Scientist: The target is a DUF4158 domain-containing protein from Actinomycetes, possibly a single domain of it: MARTIDEDELIEHWSLAGAELTLLAGKRGPTKLACALLLKFHQRHGQFPRGRTDLPDDAVEFVAKVVKVPAADLALYSWEGRTFE

The starting antibody Fv, numbered sequentially along each chain, is: VH: DVQLQESGPSLVKPSQTLSLTCSVTGDSVTSGRWSWIRKFPGNRLEYMGFVYYNGSTYYNPSLKSRISITRDTSKNQYYLDLNSVTTEDTATYYCANDDLDYWGQGTLVTVSA VL: DIVLTQSPATLSVTPGNSVSLSCRASQSVIDLLHWYQQKSHESPRLLIKYISLSESGIPSRFSGSGSGTDFTLSINSVETEDFGMYFCQQDYSDPYTFGGGTKLEIK

Backbone model:
Amino acid sequence: MARTIDEDELIEHWSLAGAELTLLAGKRGPTKLACALLLKFHQRHGQFPRGRTDLPDDAVEFVAKVVKVPAADLALYSWEGRTFE
Amino acid sequence: DVQLQESGPSLVKPSQTLSLTCSVTGDSVTSGRWSWIRKFPGNRLEYMGFVYYNGSTYYNPSLKSRISITRDTSKNQYYLDLNSVTTEDTATYYCANDDLDYWGQGTLVTVSA
Amino acid sequence: DIVLTQSPATLSVTPGNSVSLSCRASQSVIDLLHWYQQKSHESPRLLIKYISLSESGIPSRFSGSGSGTDFTLSINSVETEDFGMYFCQQDYSDPYTFGGGTKLEIK
């Protein structure tokens, strides 16, 4: 049985404030979605995820909805070779 | 800067298909989302739907059986098709970009016998 | 559908006075609430995004506040160029919806 994150938990840990959304406005597509997820994961855990498997599916779907990018596009993001800002 | 401009017929008969074009300059339809919004007489706005940079779409459920939004990346244009129109589809139609901060000038479409 | 209820429907004001426009959502829209102005014969213009963040080029007399379901657009010292329609809009839940609008007119 698949686990789901309830909406209150998604809002608490995975929602982006207007200022955070404005920070990401210059990014598009898979990069925007990945950056949003990296930001929220790091805020909660103090470190970046090691890859896609560290990111819950429910969180990916929620963040994708908020940043207006198809969730499936996360598969196009390269986790290796990325450079810090 | 980004500019959007609607074009198409101003008069459509009931039961026909309303077809509009949005021409985009200053940005590419292969990036972001591209929206259609309409404003009815009496100042009511309705978000109709969008097409993503990858061609996938979202349609307002109230229109889902009648609406189609497509794009032509070689012309940097995207399109609205609304089937089986009635007089209740009379409205000013706008195209707009991803963040809804750039809008076309709007085109009034009247549906009348 | 999330219903956005704007009040009042019409607001008559003498230039120089300050006003507040209300937008209430039928359920939470978190921070995804935006304000637009539409003057006669013009397209909508984004004023405020994410409740309170002013779009570039918007006069400082416009400000937004609120949270969750209860939002306010404030116009400090209304100018004659401010008359027109004001709409709130949410893009949290499908379908995205607009409020019914508040008409700001000269008293």

How does it sit?

Colleague: The structures are modeled, and all effects on binding are estimates untested by experiment. Heavy D27 and S31 hold target R28, while heavy Y52 and Y53 lie around target P70. Heavy R33 and Y52 join light D91 and Y96 against target K68. Light Y50 and L53 cover target G18, whose backbone hydrogen-bonds to light D31. Light I30, L32 and Y92 rest on target I11, V66 and the F62 and K65 pair, respectively.

Scientist: What does heavy R33T/Y52E/Y53V with light Y50R do?

Colleague: It is predicted to bind far worse, with no reliable pose. Three tyrosines disappear from around target P70, G18 and L21, plausibly costing nonpolar contact, though no single mutation can be blamed.

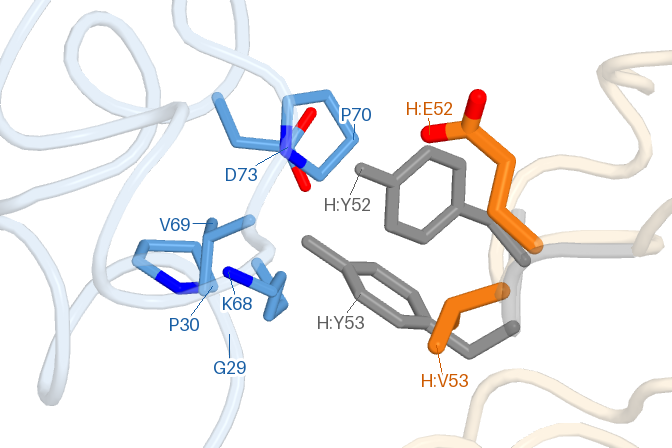
Heavy Y52E/Y53V overlaid on the earlier pose near target P70 and D73, with old side chains gray, new ones orange and target residues blue. Throughout, dashed lines are the polar contacts of just the one model drawn; a bond that most other predictions lack is treated as absent in the text.

Scientist: And heavy R33E with light Y50I?

Colleague: It underperforms badly in silico. Glutamate might seem to suit target K68, but isoleucine may not replace the ring against target G18 and L21. The placement is too uncertain to tell.

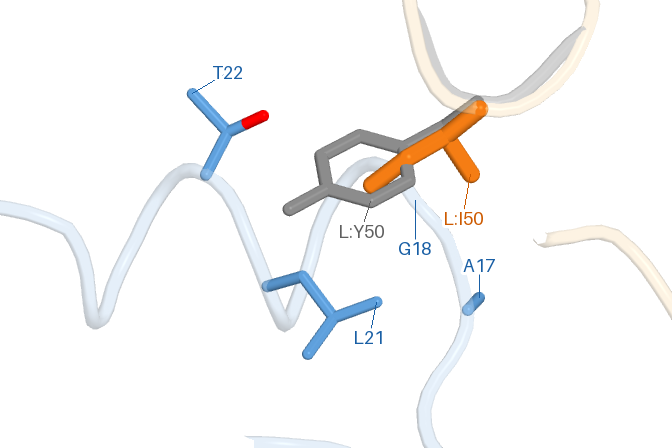
Light Y50I overlaid on the earlier pose near target G18 and L21.

Scientist: What about light D31N/D91S?

Colleague: Predicted binding is about unchanged, so the baseline stays. Light N31 bonds to the target backbone at L16 instead of G18, while light S91 gives up the contacts with target K68.

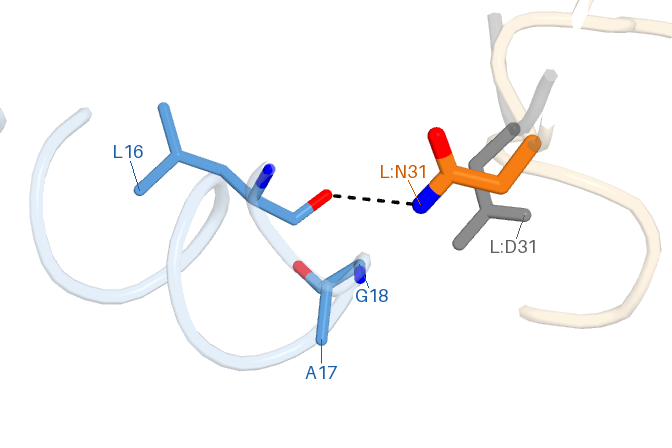
Light D31N beside target L16, A17 and G18.

Scientist: Heavy R33E with light D91I?

Colleague: The pair is predicted to impair binding severely. No dependable pose emerges, but both original residues touch target K68, and isoleucine is probably a poor neighbor for its charge.

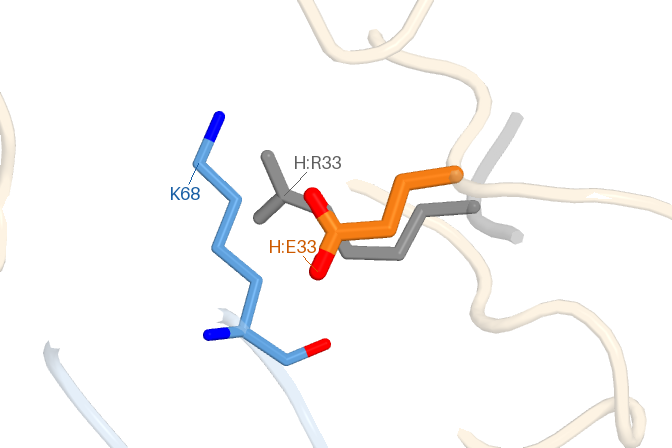
Heavy R33E beside target K68.

Scientist: How does heavy F50K with light D31N fare?

Colleague: It outperforms the start in silico and becomes the baseline. Light N31 again bonds to the target L16 backbone, and heavy Y52 loses target V69. Heavy position 50 makes no steady contact before or after, so the contacts leave the gain unexplained.

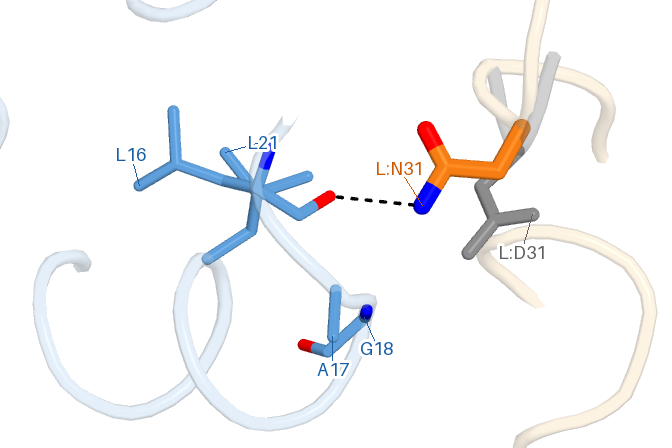
Light D31N with target L16, G18 and L21.

Scientist: On that baseline, what does light L53K/Y92R do?

Colleague: It is predicted to bind much worse and cannot be placed confidently. Light L53 rests on target G18 and light Y92 on target K65. Both become positive, and the arginine may repel that lysine.

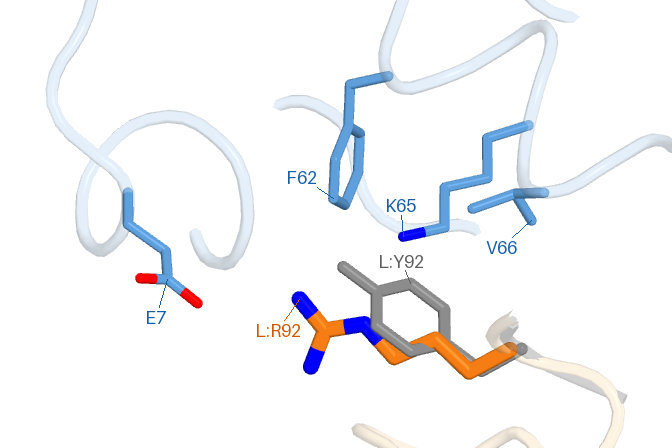
Light Y92R overlaid on the earlier pose near target F62 and K65.

Scientist: And light Y50N/L53S?

Colleague: This variant falls far below the baseline in silico, without a settled pose. Small polar side chains presumably cannot cover target G18 and L21 as the ring and leucine do.

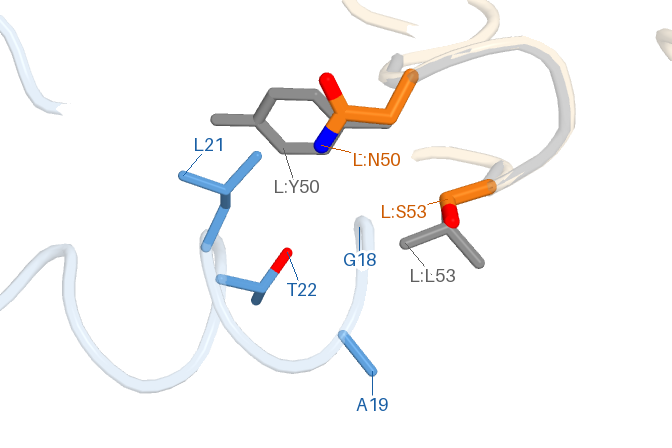
Light Y50N/L53S overlaid on the earlier pose near target G18 and L21.

Scientist: What about heavy R33Q/Y53T with light S93E/D94Q?

Colleague: Together they are predicted to improve binding, and all four enter the baseline. Heavy Q33 removes a positive charge near target K32 and hydrogen-bonds to the target K68 backbone. Heavy D98 now engages that lysine and heavy D99 forms a salt bridge with it, although light D91 loses its backbone hydrogen bond there. Light E93 turns a glancing contact with target K65 into a salt bridge.

Heavy T53 gives up the tyrosine's packing and hydrogen bond, merely grazing target D73, and light Q94 makes no steady contact. Better charge matching is a likely explanation, but no mutation is isolated.

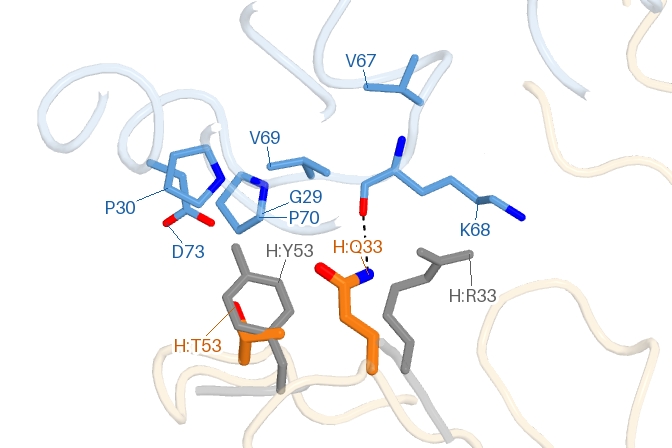
Heavy R33Q/Y53T near target K68, P70 and D73.

Scientist: From there, heavy N54K with light D91P?

Colleague: Predicted binding is far worse, and the pose is unresolved. Heavy N54 only brushes target D73, whereas light D91 has a salt bridge with target K68 in this baseline. Proline removes that charge and may distort the loop.

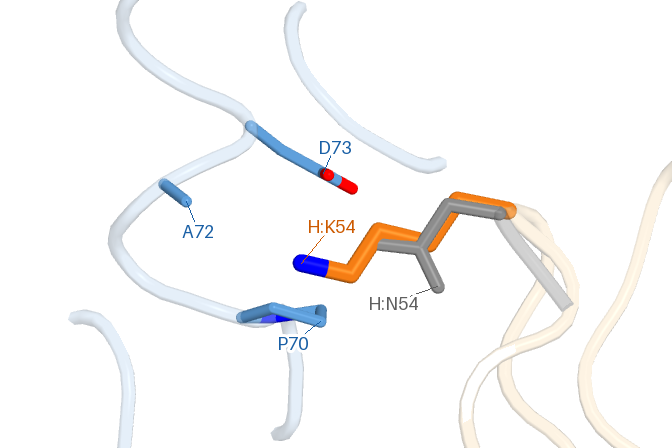
Heavy N54K overlaid on the earlier pose near target P70 and D73.

Scientist: Heavy Y52N with light Y92V?

Colleague: It underperforms by a wide margin in silico. Heavy N52 still meets target P70, and light I30 gains target F62, but light V92 scarcely reaches target K65, and heavy S31 loses a hydrogen bond to target R28. The smaller side chains may offer too little surface.

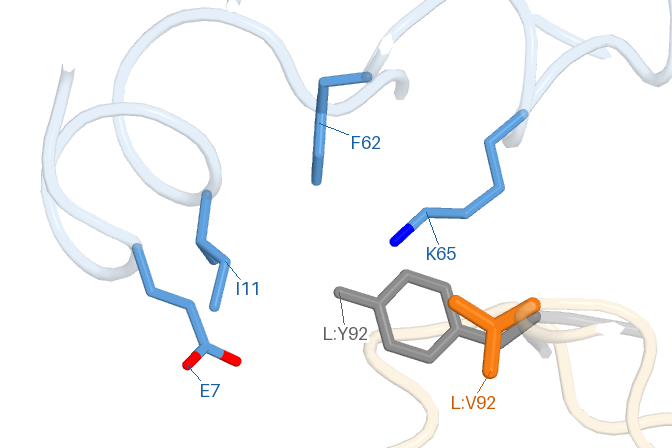
Light Y92V near target F62 and K65.

Scientist: What happens with heavy D27E/G32D and light I30V/Y92D?

Colleague: They are predicted to impair binding greatly, leaving no trustworthy pose. Acids near target R28 and K65 look complementary, but losing the ring against K65 and trimming the contact with target I11 may outweigh any attraction.

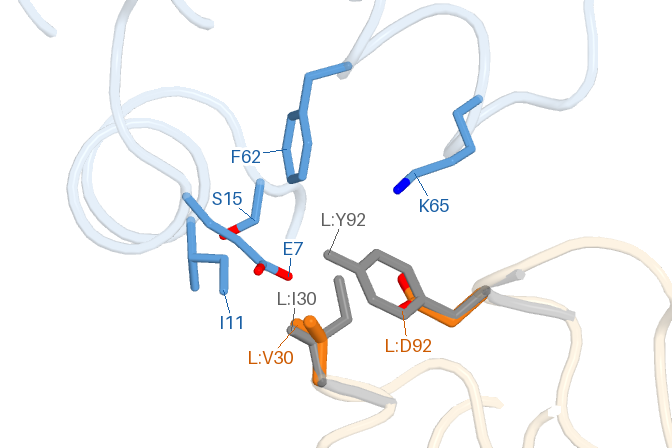
Light I30V/Y92D overlaid on the earlier pose near target I11 and K65.

Scientist: And heavy S31A with light L32Y/K49R/L53I?

Colleague: That variant is predicted to bind far worse. Heavy A31 keeps the backbone hydrogen bond to target R28 but loses the hydroxyl's. Light Y32 adds contacts with target L16 and L21, light I53 stays on target G18, and light R49 loses a faint touch on target T22. The contacts do not readily explain so large a drop.

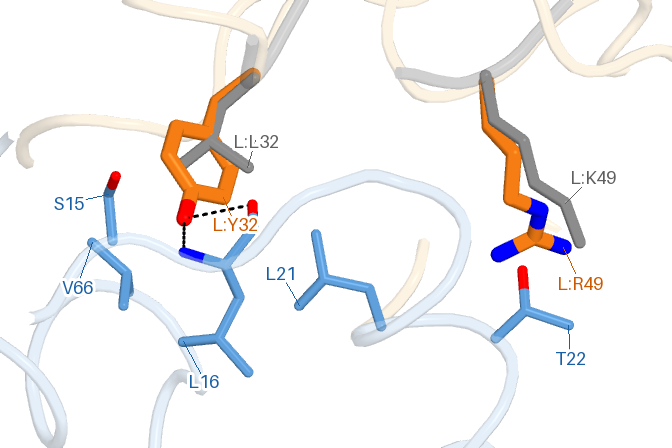
Light L32Y/K49R near target L16, L21, T22 and V66.

Scientist: Heavy D98H with light D91G/E93F/Y96V?

Colleague: In silico it underperforms severely, with no credible placement. It replaces three side chains around target K68 and the partner of target K65, probably dismantling the charge pairing with both lysines.

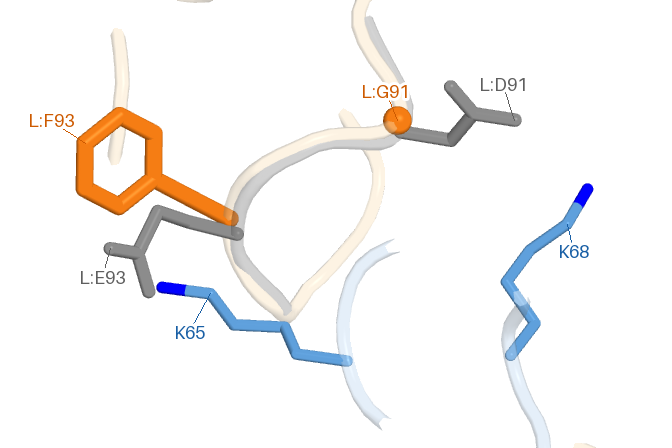
Light D91G/E93F overlaid on the earlier pose near target K65 and K68.

Scientist: What does heavy S28G/N54T do?

Colleague: It performs about level in silico, and the baseline stands. Both original residues only skim the target, which may explain the tolerance. Heavy T54 grazes target D73 and L76, and heavy S31 loses a hydrogen bond to target R28 without evident cost.

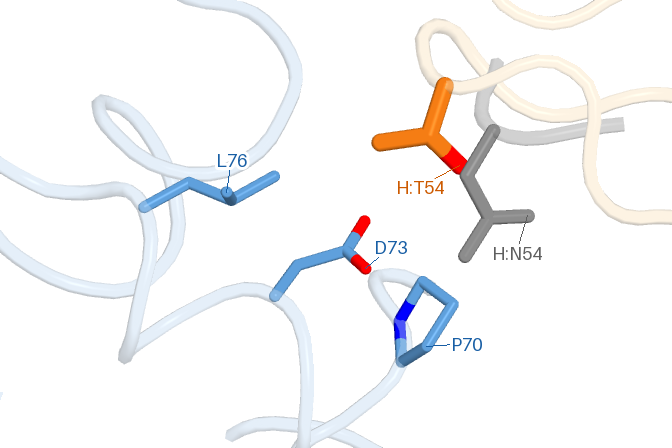
Heavy N54T near target P70, D73 and L76.

Scientist: And heavy D27N/Y52F?

Colleague: Binding is predicted to be much worse. Heavy F52 still lies against target P70, while heavy N27 loses the salt bridge to target R28. That missing charge is the likelier cause, though the tyrosine hydroxyl goes too.

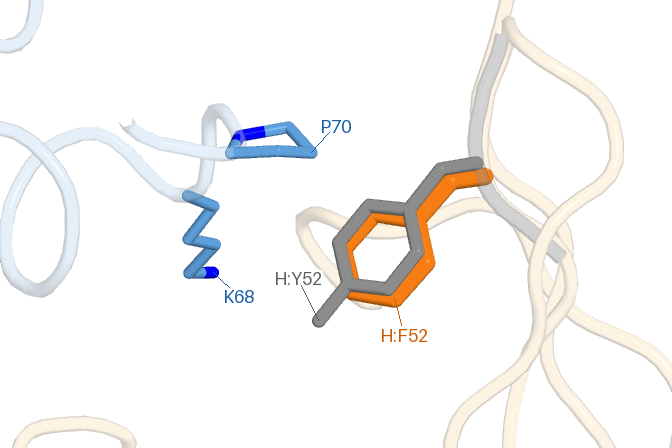
Heavy Y52F beside target K68 and P70.

Scientist: How about heavy Q33M with light Y96S?

Colleague: It strongly underperforms in silico. Methionine touches target K68 without glutamine's hydrogen bond, and light S96 loses that lysine. The pose shifts, gaining contacts with target E7 and a salt bridge from heavy D98 to K68, but losing contacts with target R28 and P70. The original pair may help orient the antibody.

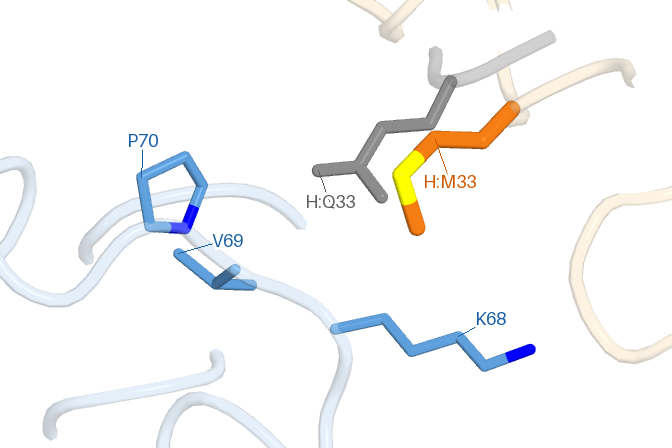
Heavy Q33M near target K68, V69 and P70.

Scientist: Which design is best overall?

Colleague: The one carrying heavy R33Q/F50K/Y53T and light D31N/S93E/D94Q. It is predicted to bind far better than the start, with moderate confidence in the modeled interface: VH: DVQLQESGPSLVKPSQTLSLTCSVTGDSVTSGQWSWIRKFPGNRLEYMGKVYTNGSTYYNPSLKSRISITRDTSKNQYYLDLNSVTTEDTATYYCANDDLDYWGQGTLVTVSA VL: DIVLTQSPATLSVTPGNSVSLSCRASQSVINLLHWYQQKSHESPRLLIKYISLSESGIPSRFSGSGSGTDFTLSINSVETEDFGMYFCQQDYEQPYTFGGGTKLEIK

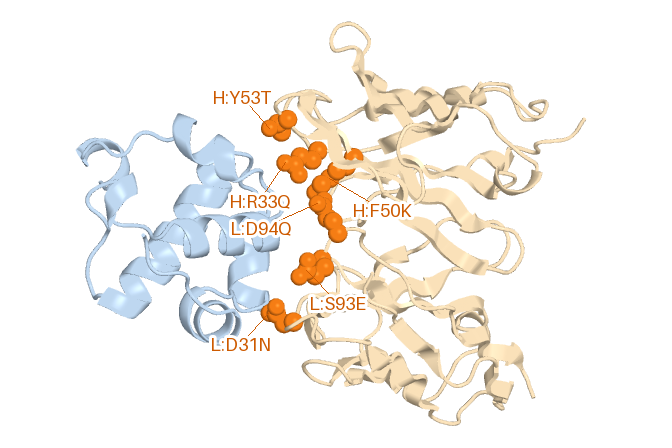
The final complex, with the target pale blue, the binder pale orange and side chains that differ from the start as orange spheres.

Scientist: So what does this target want from a binder?

Colleague: The predictions favor well-placed acids: heavy D27 for target R28, light E93 for target K65, and heavy D98, heavy D99 and light D91 around target K68, with a neutral hydrogen-bonding side chain at heavy 33. They also favor aromatic rings at heavy 52 and light 50, 92 and 96, and aliphatic contacts at light 30, 32 and 53. Because the mutations come in groups, each preference is an inference. Together they argue against neutralizing those acids, putting positive charge beside the target's lysines, or trading the retained rings for small or charged side chains.